Side-chain changes in a minibinder against bacterial acyl carrier protein

A surface that mixes carboxylates with exposed hydrocarbon poses an awkward chemical problem. Covering the hydrocarbon is favorable, but doing so can strip water from the charges beside it, and that cost has to be repaid. This site on acyl carrier protein, which carries growing chains during bacterial fatty acid synthesis, presented such a surface to a 94-residue helical minibinder.

Target sequence: MYYFALHLENISKMSEIAEKVKKIIIDKLGVDESEVTNEASFTNDLGADSLDTVELIMEFEKEFKVPIPDDQAEKIQTVGQAIEFLEANQA

Starting binder sequence: GPEEKEAVKEMKKYQEKVLKMPPEEISVTSAKRVFLAIKQARKAIADPELLLEMLDILEKRLAEVMKESDDPEFEKILKRIRKLKRKVKKGEPQ

Here is the predicted structure of the unmutated complex.
């Protein structure tokens, strides 16, 4: 019983991260929800410039209270990569 | 107010990071973060002299970095810093 409740809580938390990430992207870049797929590149597909990408990273850090070192931030180029990083490093 | 105090604290956090790093370790990404933190803090900070002081510090720091790096991204950030300084001096809205 308790094991199943803990497992369901973890799944809900992961789903919430993905939804929040996509909402931040929609709000900051002004794109349609349908464009924000896990494979979408911030710069190539969603129209982000070099500062938009860094601003997104800083918003993710603030929302999820997860530090993203600069070398890791430079590797986050797609929506899915952002979600994966935050899911792996969430507090 | 409390929003202004939090914005100043956040801005100073990033600035101290850049000031502690040797110039050869300062990345384009770290410079962008400091600039964006100052730009974001402008929404909450009414004092133009504080904003200009922080922009001056970043500008001088990047000039030092550029003595050791020819990455054109640093010059682009400098141009944005100078543009924001002019807007703050003129009292232009955000």
């Amino acid at each position: 019983m308790y094991y199943f409740a803990l497992h369901l809580e973890n799944i809900s938390k992961m789903s919430e991260i993905a939804e929040k990430v996509k909402k931040i992207i929609i709000d900051k870049l002004g794109v349609d929800e349908s464009e924000v797929t896990n494979e979408a590149s911030f710069t190539n597909d969603l129209g982000a410039d070099s500062l938009d990408t860094v601003e997104l990273i800083m918003e993710f850090e603030k929302e999820f209270k997860v530090p993203i070192p600069d070398d890791q931030a430079e590797k986050i180029q797609t929506v899915g990569q952002a979600i994966e990083f935050l899911e792996a490093n969430q507090a | 107010g409390p929003e202004e105090k939090e914005a100043v604290k956040e801005m100073k956090k990033y600035q101290e990071k850049v000031l502690k790093m040797p110039p050869e370790e300062i990345s384009v990404t770290s410079a962008k973060r400091v600039f964006l933190a100052i730009k974001q803090a402008r929404k909450a900070i009414a004092d133009p002299e504080l904003l200009l002081e922080m922009l001056d510090i970043l500008e001088k720091r990047l000039a030092e970095v550029m003595k050791e790096s020819d990455d054109p991204e640093f010059e682009k950030i400098l141009k944005r810093i100078r543009k924001l300084k002019r807007k703050v001096k003129k009292g232009e809205p955000q």

All structures here were computed, and every statement about binding is a prediction drawn from a modeled interface, not a measurement. Each mutant was compared with the template, meaning the best design up to that point, and all changes were made in the binder.

At the start, the binder's second helix lay across the target's nonpolar L51, V54 and M58 and reached its acidic E61, D70 and E74. The binder's first and fourth helices added contacts through Y14 and R80.

The first mutant combined L36R and A37S in the second helix. L36 had rested against target L51, V54, E55 and M58, while A37 only grazed M58. In the prediction, the paired changes seemed to hurt. The mutant could not be placed reliably on the target. A charge on a largely nonpolar patch was a plausible cause, although the two changes were not separated.

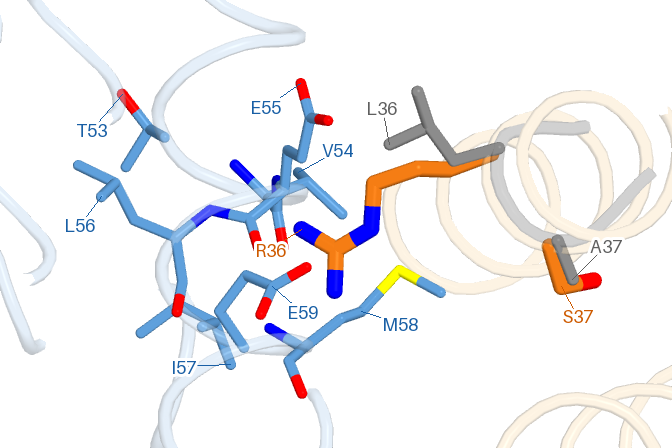
L36R and A37S laid onto the template's pose near target V54, E55 and M58, with old side chains gray, new ones orange and target residues blue. Each close-up shows one of several predicted models, with close polar atoms joined by dashes; a bond that most other predictions lack is treated as absent in the text.

The next mutant paired L36K with Q40Y, replacing the same leucine and a glutamine one turn along that had brushed target E55. Versus the template, it was predicted to bind worse. Again no dependable arrangement emerged. Lysine may have covered the patch poorly despite the nearby acid, but the tyrosine could also have been responsible.

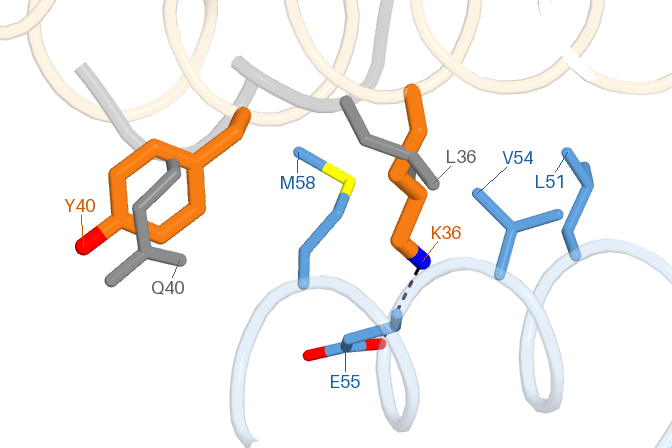
L36K and Q40Y beside target L51, V54, E55 and M58.

K32L replaced a second-helix lysine that lay against target L51 and V54. Carrying it, the binder was greatly improved in predicted binding, and this mutant became the template. L32 kept those contacts and added target S50. The lysine had probably been useful only for its hydrocarbon stem, and leucine offered nonpolar surface without a charged tip that needed water.

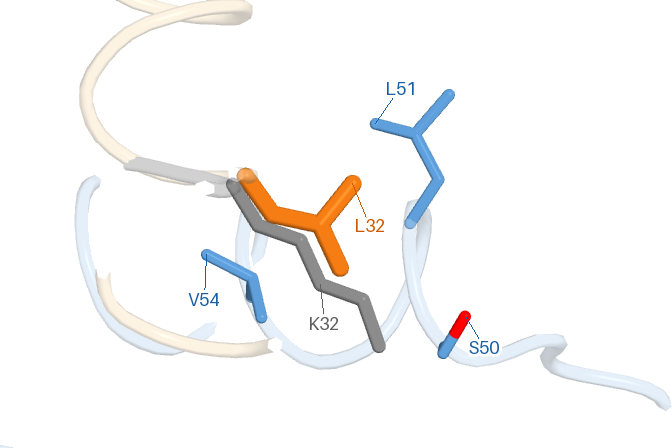
K32L with target S50, L51 and V54.

R33W altered the neighboring arginine, which leaned on target M58, formed salt bridges with E61 and D70, and hydrogen bonded to the backbone of I68. Adding it to the binder was expected to make binding much weaker. The model gave no trustworthy placement. Tryptophan has ample nonpolar surface, but its rigid, neutral ring presumably could not replace that polar network.

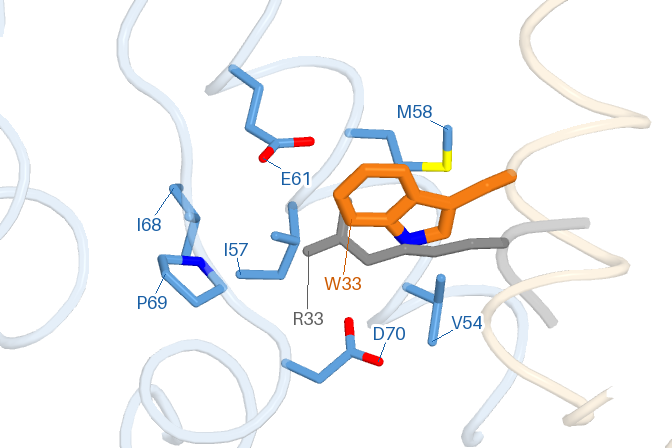
R33W among target M58, E61, I68 and D70.

F35R exchanged a second-helix phenylalanine that sat against target L51. On this prediction, the change would make binding far weaker. The new contacts could not be read with confidence. The likely loss was the ring's cover over the leucine, which suggested that a target's overall acidity does not make positive charge welcome everywhere.

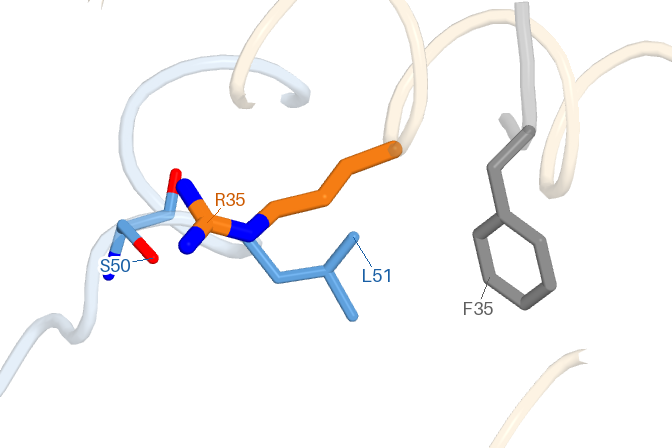
F35R laid onto the template's pose beside target S50 and L51.

R33N put a small amide in place of the arginine that linked target E61, D70 and the I68 backbone. The change seemed to hurt badly in the model, and the complex was left uncertain. Asparagine can donate hydrogen bonds, but it is uncharged and was probably too short to span those partners.

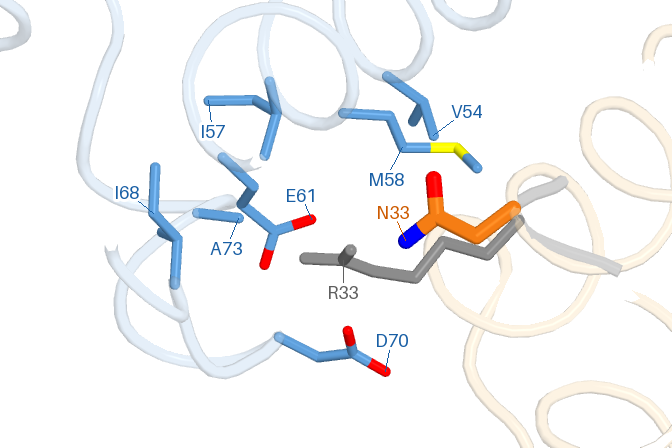
R33N laid onto the template's pose near target M58, E61, I68 and D70.

R33E reversed the charge of the same residue, the partner of target E61 and D70. Against the template, this mutant was computed to bind far worse. No convincing bound structure resulted. A glutamate in the arginine's place would have faced the target's carboxylates, likely turning attraction into repulsion.

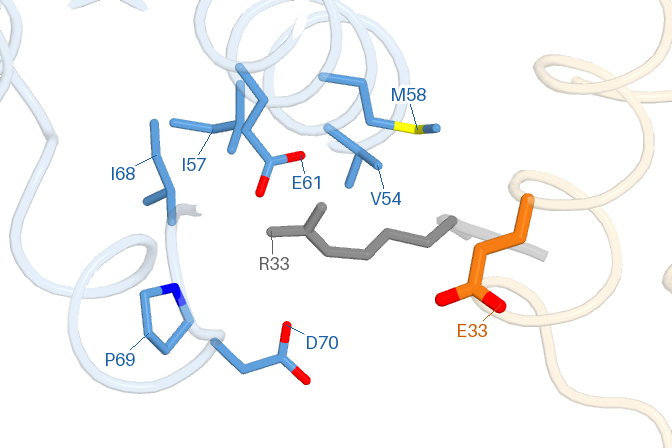
R33E with target M58, E61, I68 and D70.

R80P fell in the fourth helix, where the template's arginine formed a salt bridge with target D49 and touched L51. With proline there, the binder was severely impaired in predicted binding. P80 made no lasting contact with the target. Proline also lacks the backbone NH that helical hydrogen bonding requires, so it may have distorted the helix as well.

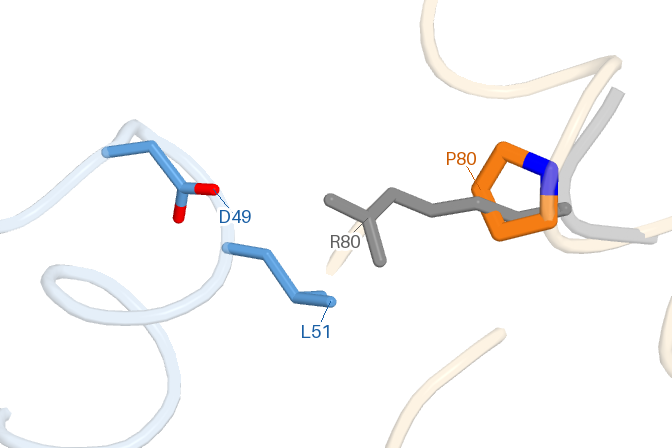
R80P near target D49 and L51.

L36W enlarged the leucine seated among target L51, V54, E55 and M58. Adding this change was expected to weaken binding greatly. W36 still met L51, E55 and M58 but lost V54, while binder S27 gained a hydrogen bond to target E74. The ring was probably too bulky to settle where leucine had, and the new bond evidently did not compensate.

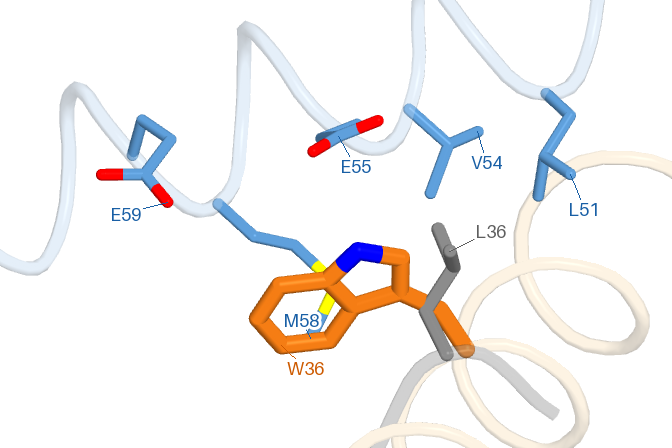
L36W beside target L51, V54, E55 and M58.

S30A removed a hydroxyl early in the second helix, where serine had only skimmed target D70. On this prediction, it would make binding stronger, and it joined K32L in the template. A30 skimmed D70 just as lightly, so the contacts did not explain the gain. Alanine's preference for helices may have steadied the segment carrying binder L32 and R33.

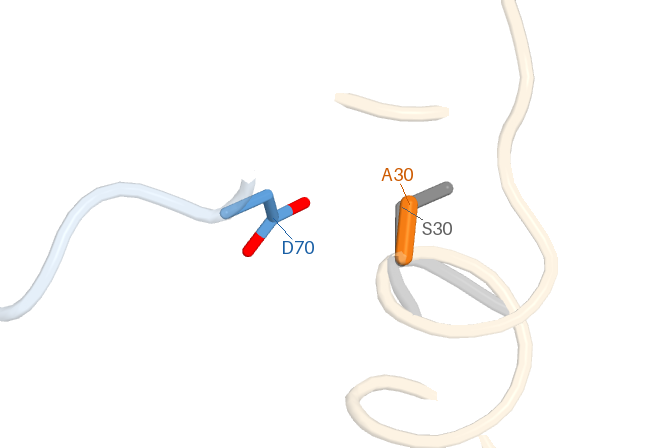
S30A near target D70.

Y14R and R33K came together. Y14, in the first helix, had rested on target M58, while R33 engaged M58, E61, D70 and the I68 backbone. The pair seemed to hurt predicted binding. K33 kept M58, the backbone hydrogen bond and the D70 salt bridge, and R14 took over the bridge to E61 while giving up M58. Sharing the acids between two residues may have been a poor trade for the tyrosine's packing and the original arginine's broad reach, but neither change was tested alone.

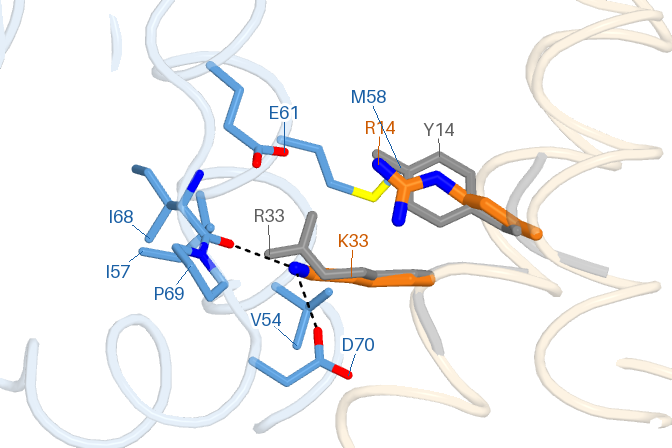
Y14R and R33K with target M58, E61, I68 and D70.

R80K kept the positive charge of the fourth-helix residue that paired with target D49 and touched L51. Versus the template, it was predicted to bind worse. K80 still touched L51, but the salt bridge was gone. Charge alone was apparently insufficient, perhaps because reaching D49 took arginine's longer side chain and wider head.

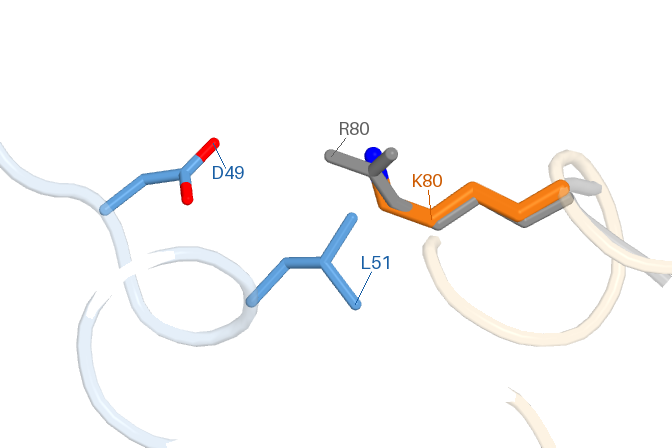
R80K beside target D49 and L51.

R33I placed a branched hydrocarbon where arginine had met target M58, E61, D70 and I68. Carrying it, the binder was heavily impaired in computed binding relative to the template. Its position on the target was unresolved. Isoleucine might have suited the methionine, but it had nothing to offer the acids or the backbone.

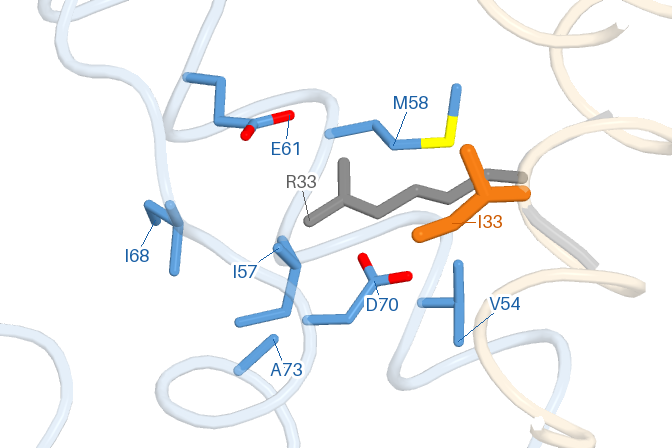
R33I laid onto the template's pose near target M58, E61, I68 and D70.

Another mutant combined L36I, at the leucine touching target L51, V54, E55 and M58, with K89E, at a fourth-helix lysine that had no consistent target partner. Adding both was expected to make binding tighter, and both were carried into the template. I36 kept the same neighbors, E89 stayed out of the interface, and binder K39 gained a salt bridge with target E55. Isoleucine's shape may have adjusted the fit, or E89 may have acted through the binder's own charge balance, so the credit could not be assigned.

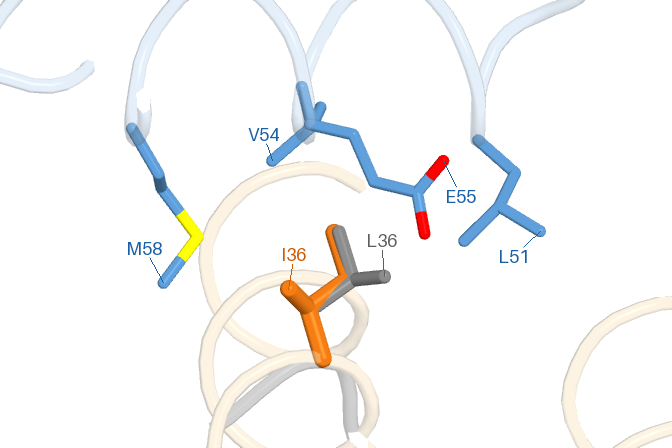
L36I among target L51, V54, E55 and M58.

Q40W replaced a second-helix glutamine that had no persistent target contact in this template. On this prediction, it would leave binding about the same, and it was not kept. W40 hydrogen bonded to target E55 and lay against E55, M58 and E59. Those contacts may merely have repaid the cost of shielding acids from water, a reminder that a larger interface need not be a better one.

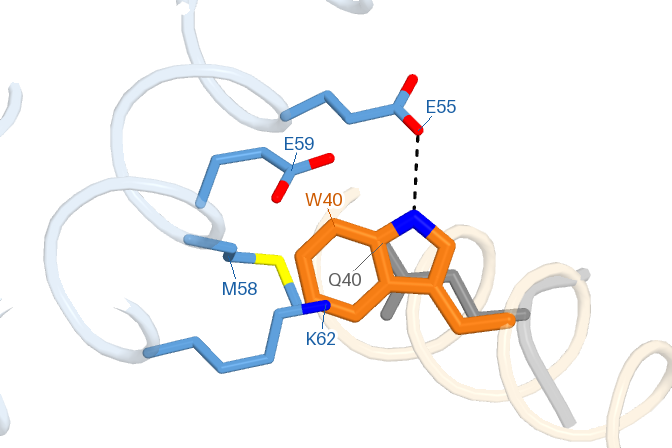
Q40W with target E55, M58, E59 and K62.

S27A changed a serine in the loop before the second helix. It had hydrogen bonded to target D70 in the starting design, but in the template it only brushed D70 and E74. The change seemed to hurt predicted binding sharply. A27 made no stable contact, and binder T29 lost its packing against target E74. A serine just ahead of a helix often caps it, so the hydroxyl may have held T29 in position.

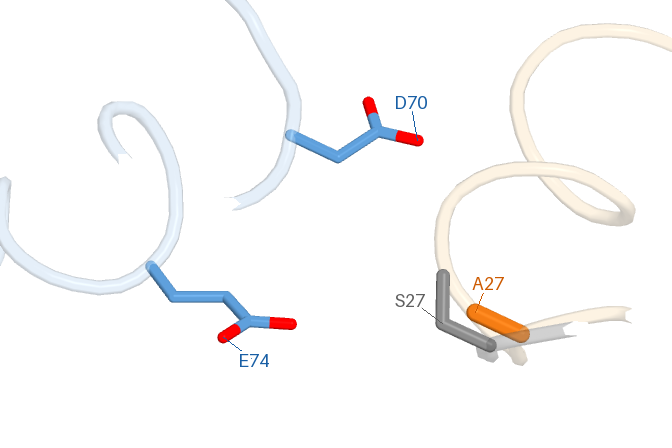
S27A near target D70 and E74.

E73R replaced a fourth-helix glutamate that hydrogen bonded to target S50. Compared with the template, the mutant was modeled as binding far worse. R73 hardly reached S50. A carboxylate readily accepts a hydrogen bond from a hydroxyl, whereas arginine's side chain is a donor, and this mismatch probably contributed.

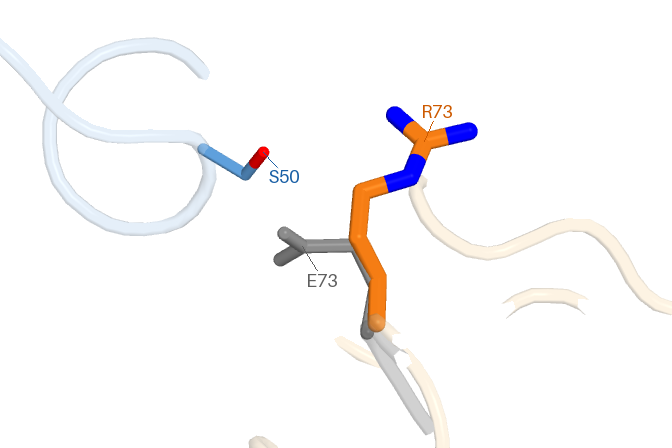
E73R beside target S50.

I36V was paired with V88K. I36 had covered target L51, V54, E55 and M58, while V88, in the fourth helix, had no regular contact with the target. Carrying both, the binder was impaired in predicted binding. V36 retained E55 and M58 but lost L51 and V54, and K88 found no steady partner. Valine, one carbon smaller, probably underfilled the site, although an effect of K88 on the binder's fold could not be excluded.

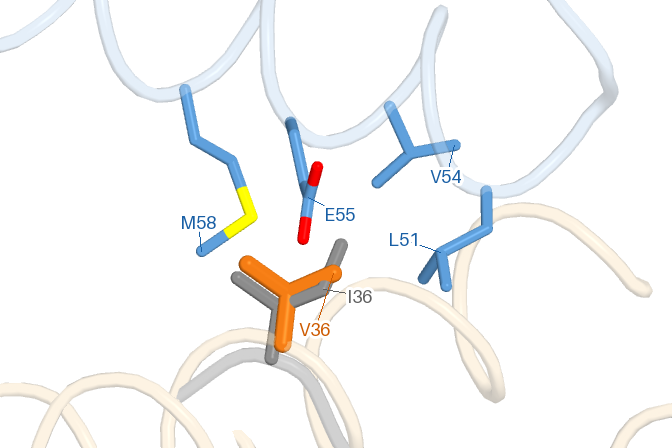
I36V with target L51, V54, E55 and M58.

L32A trimmed the leucine that lay against target S50, L51 and V54. Adding this change was expected to make binding weaker. A32 reached only V54. Together with the earlier lysine, this suggested that the position needed enough length as well as nonpolar character.

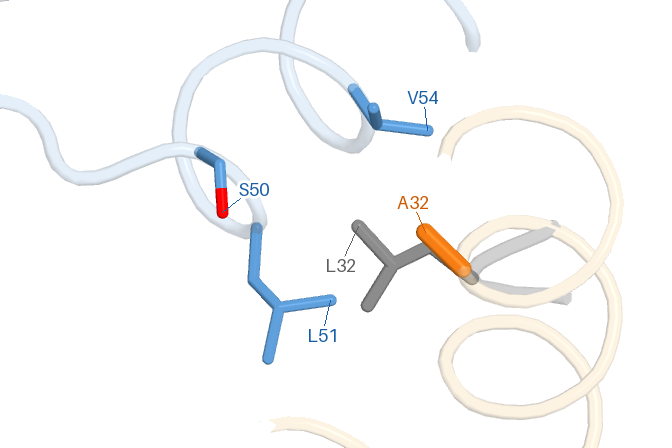
L32A beside target S50, L51 and V54.

The best design overall carried S30A, K32L, L36I and K89E. It was predicted to bind far better than the start, and its interface was modeled with confidence.

Final binder sequence: GPEEKEAVKEMKKYQEKVLKMPPEEISVTAALRVFIAIKQARKAIADPELLLEMLDILEKRLAEVMKESDDPEFEKILKRIRKLKRKVEKGEPQ

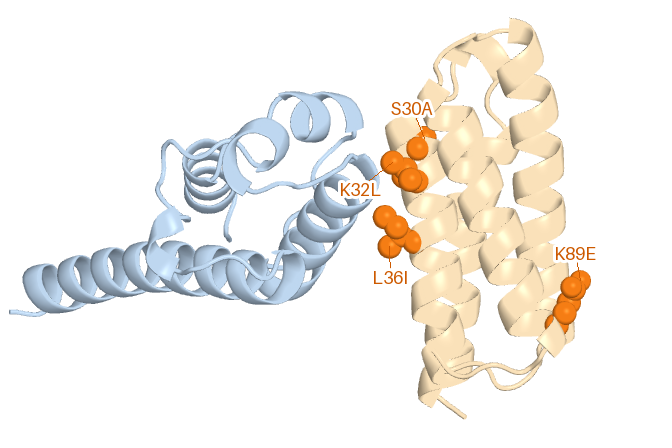
The whole final complex, with the target pale blue, the binder pale orange and side chains that differ from the start as orange spheres.

The predictions favored a binder that covered target L51, V54 and M58 with closely fitted nonpolar side chains: leucine at 32, phenylalanine at 35 and isoleucine or leucine at 36, with binder Y14 alongside. Designs with a positive charge at 32, 35 or 36 fared worse, as did those with alanine at 32 or tryptophan or valine at 36, although the valine and the charges at 36 came with other changes.

Around that patch, the predictions favored precisely placed polar partners. Binder R33 joined target E61, D70 and the I68 backbone, and no mutant lacking it matched its template. Binder R80 paired with target D49, binder E73 with target S50, and binder K39 with target E55, despite sitting near the like charge of target K28. Serine at binder position 27 and alanine at 30 were also preferred, possibly for supporting the start of the second helix. The moves to avoid were putting proline at binder position 80, treating lysine as equivalent to arginine, and adding positive charge simply because the target was acidic.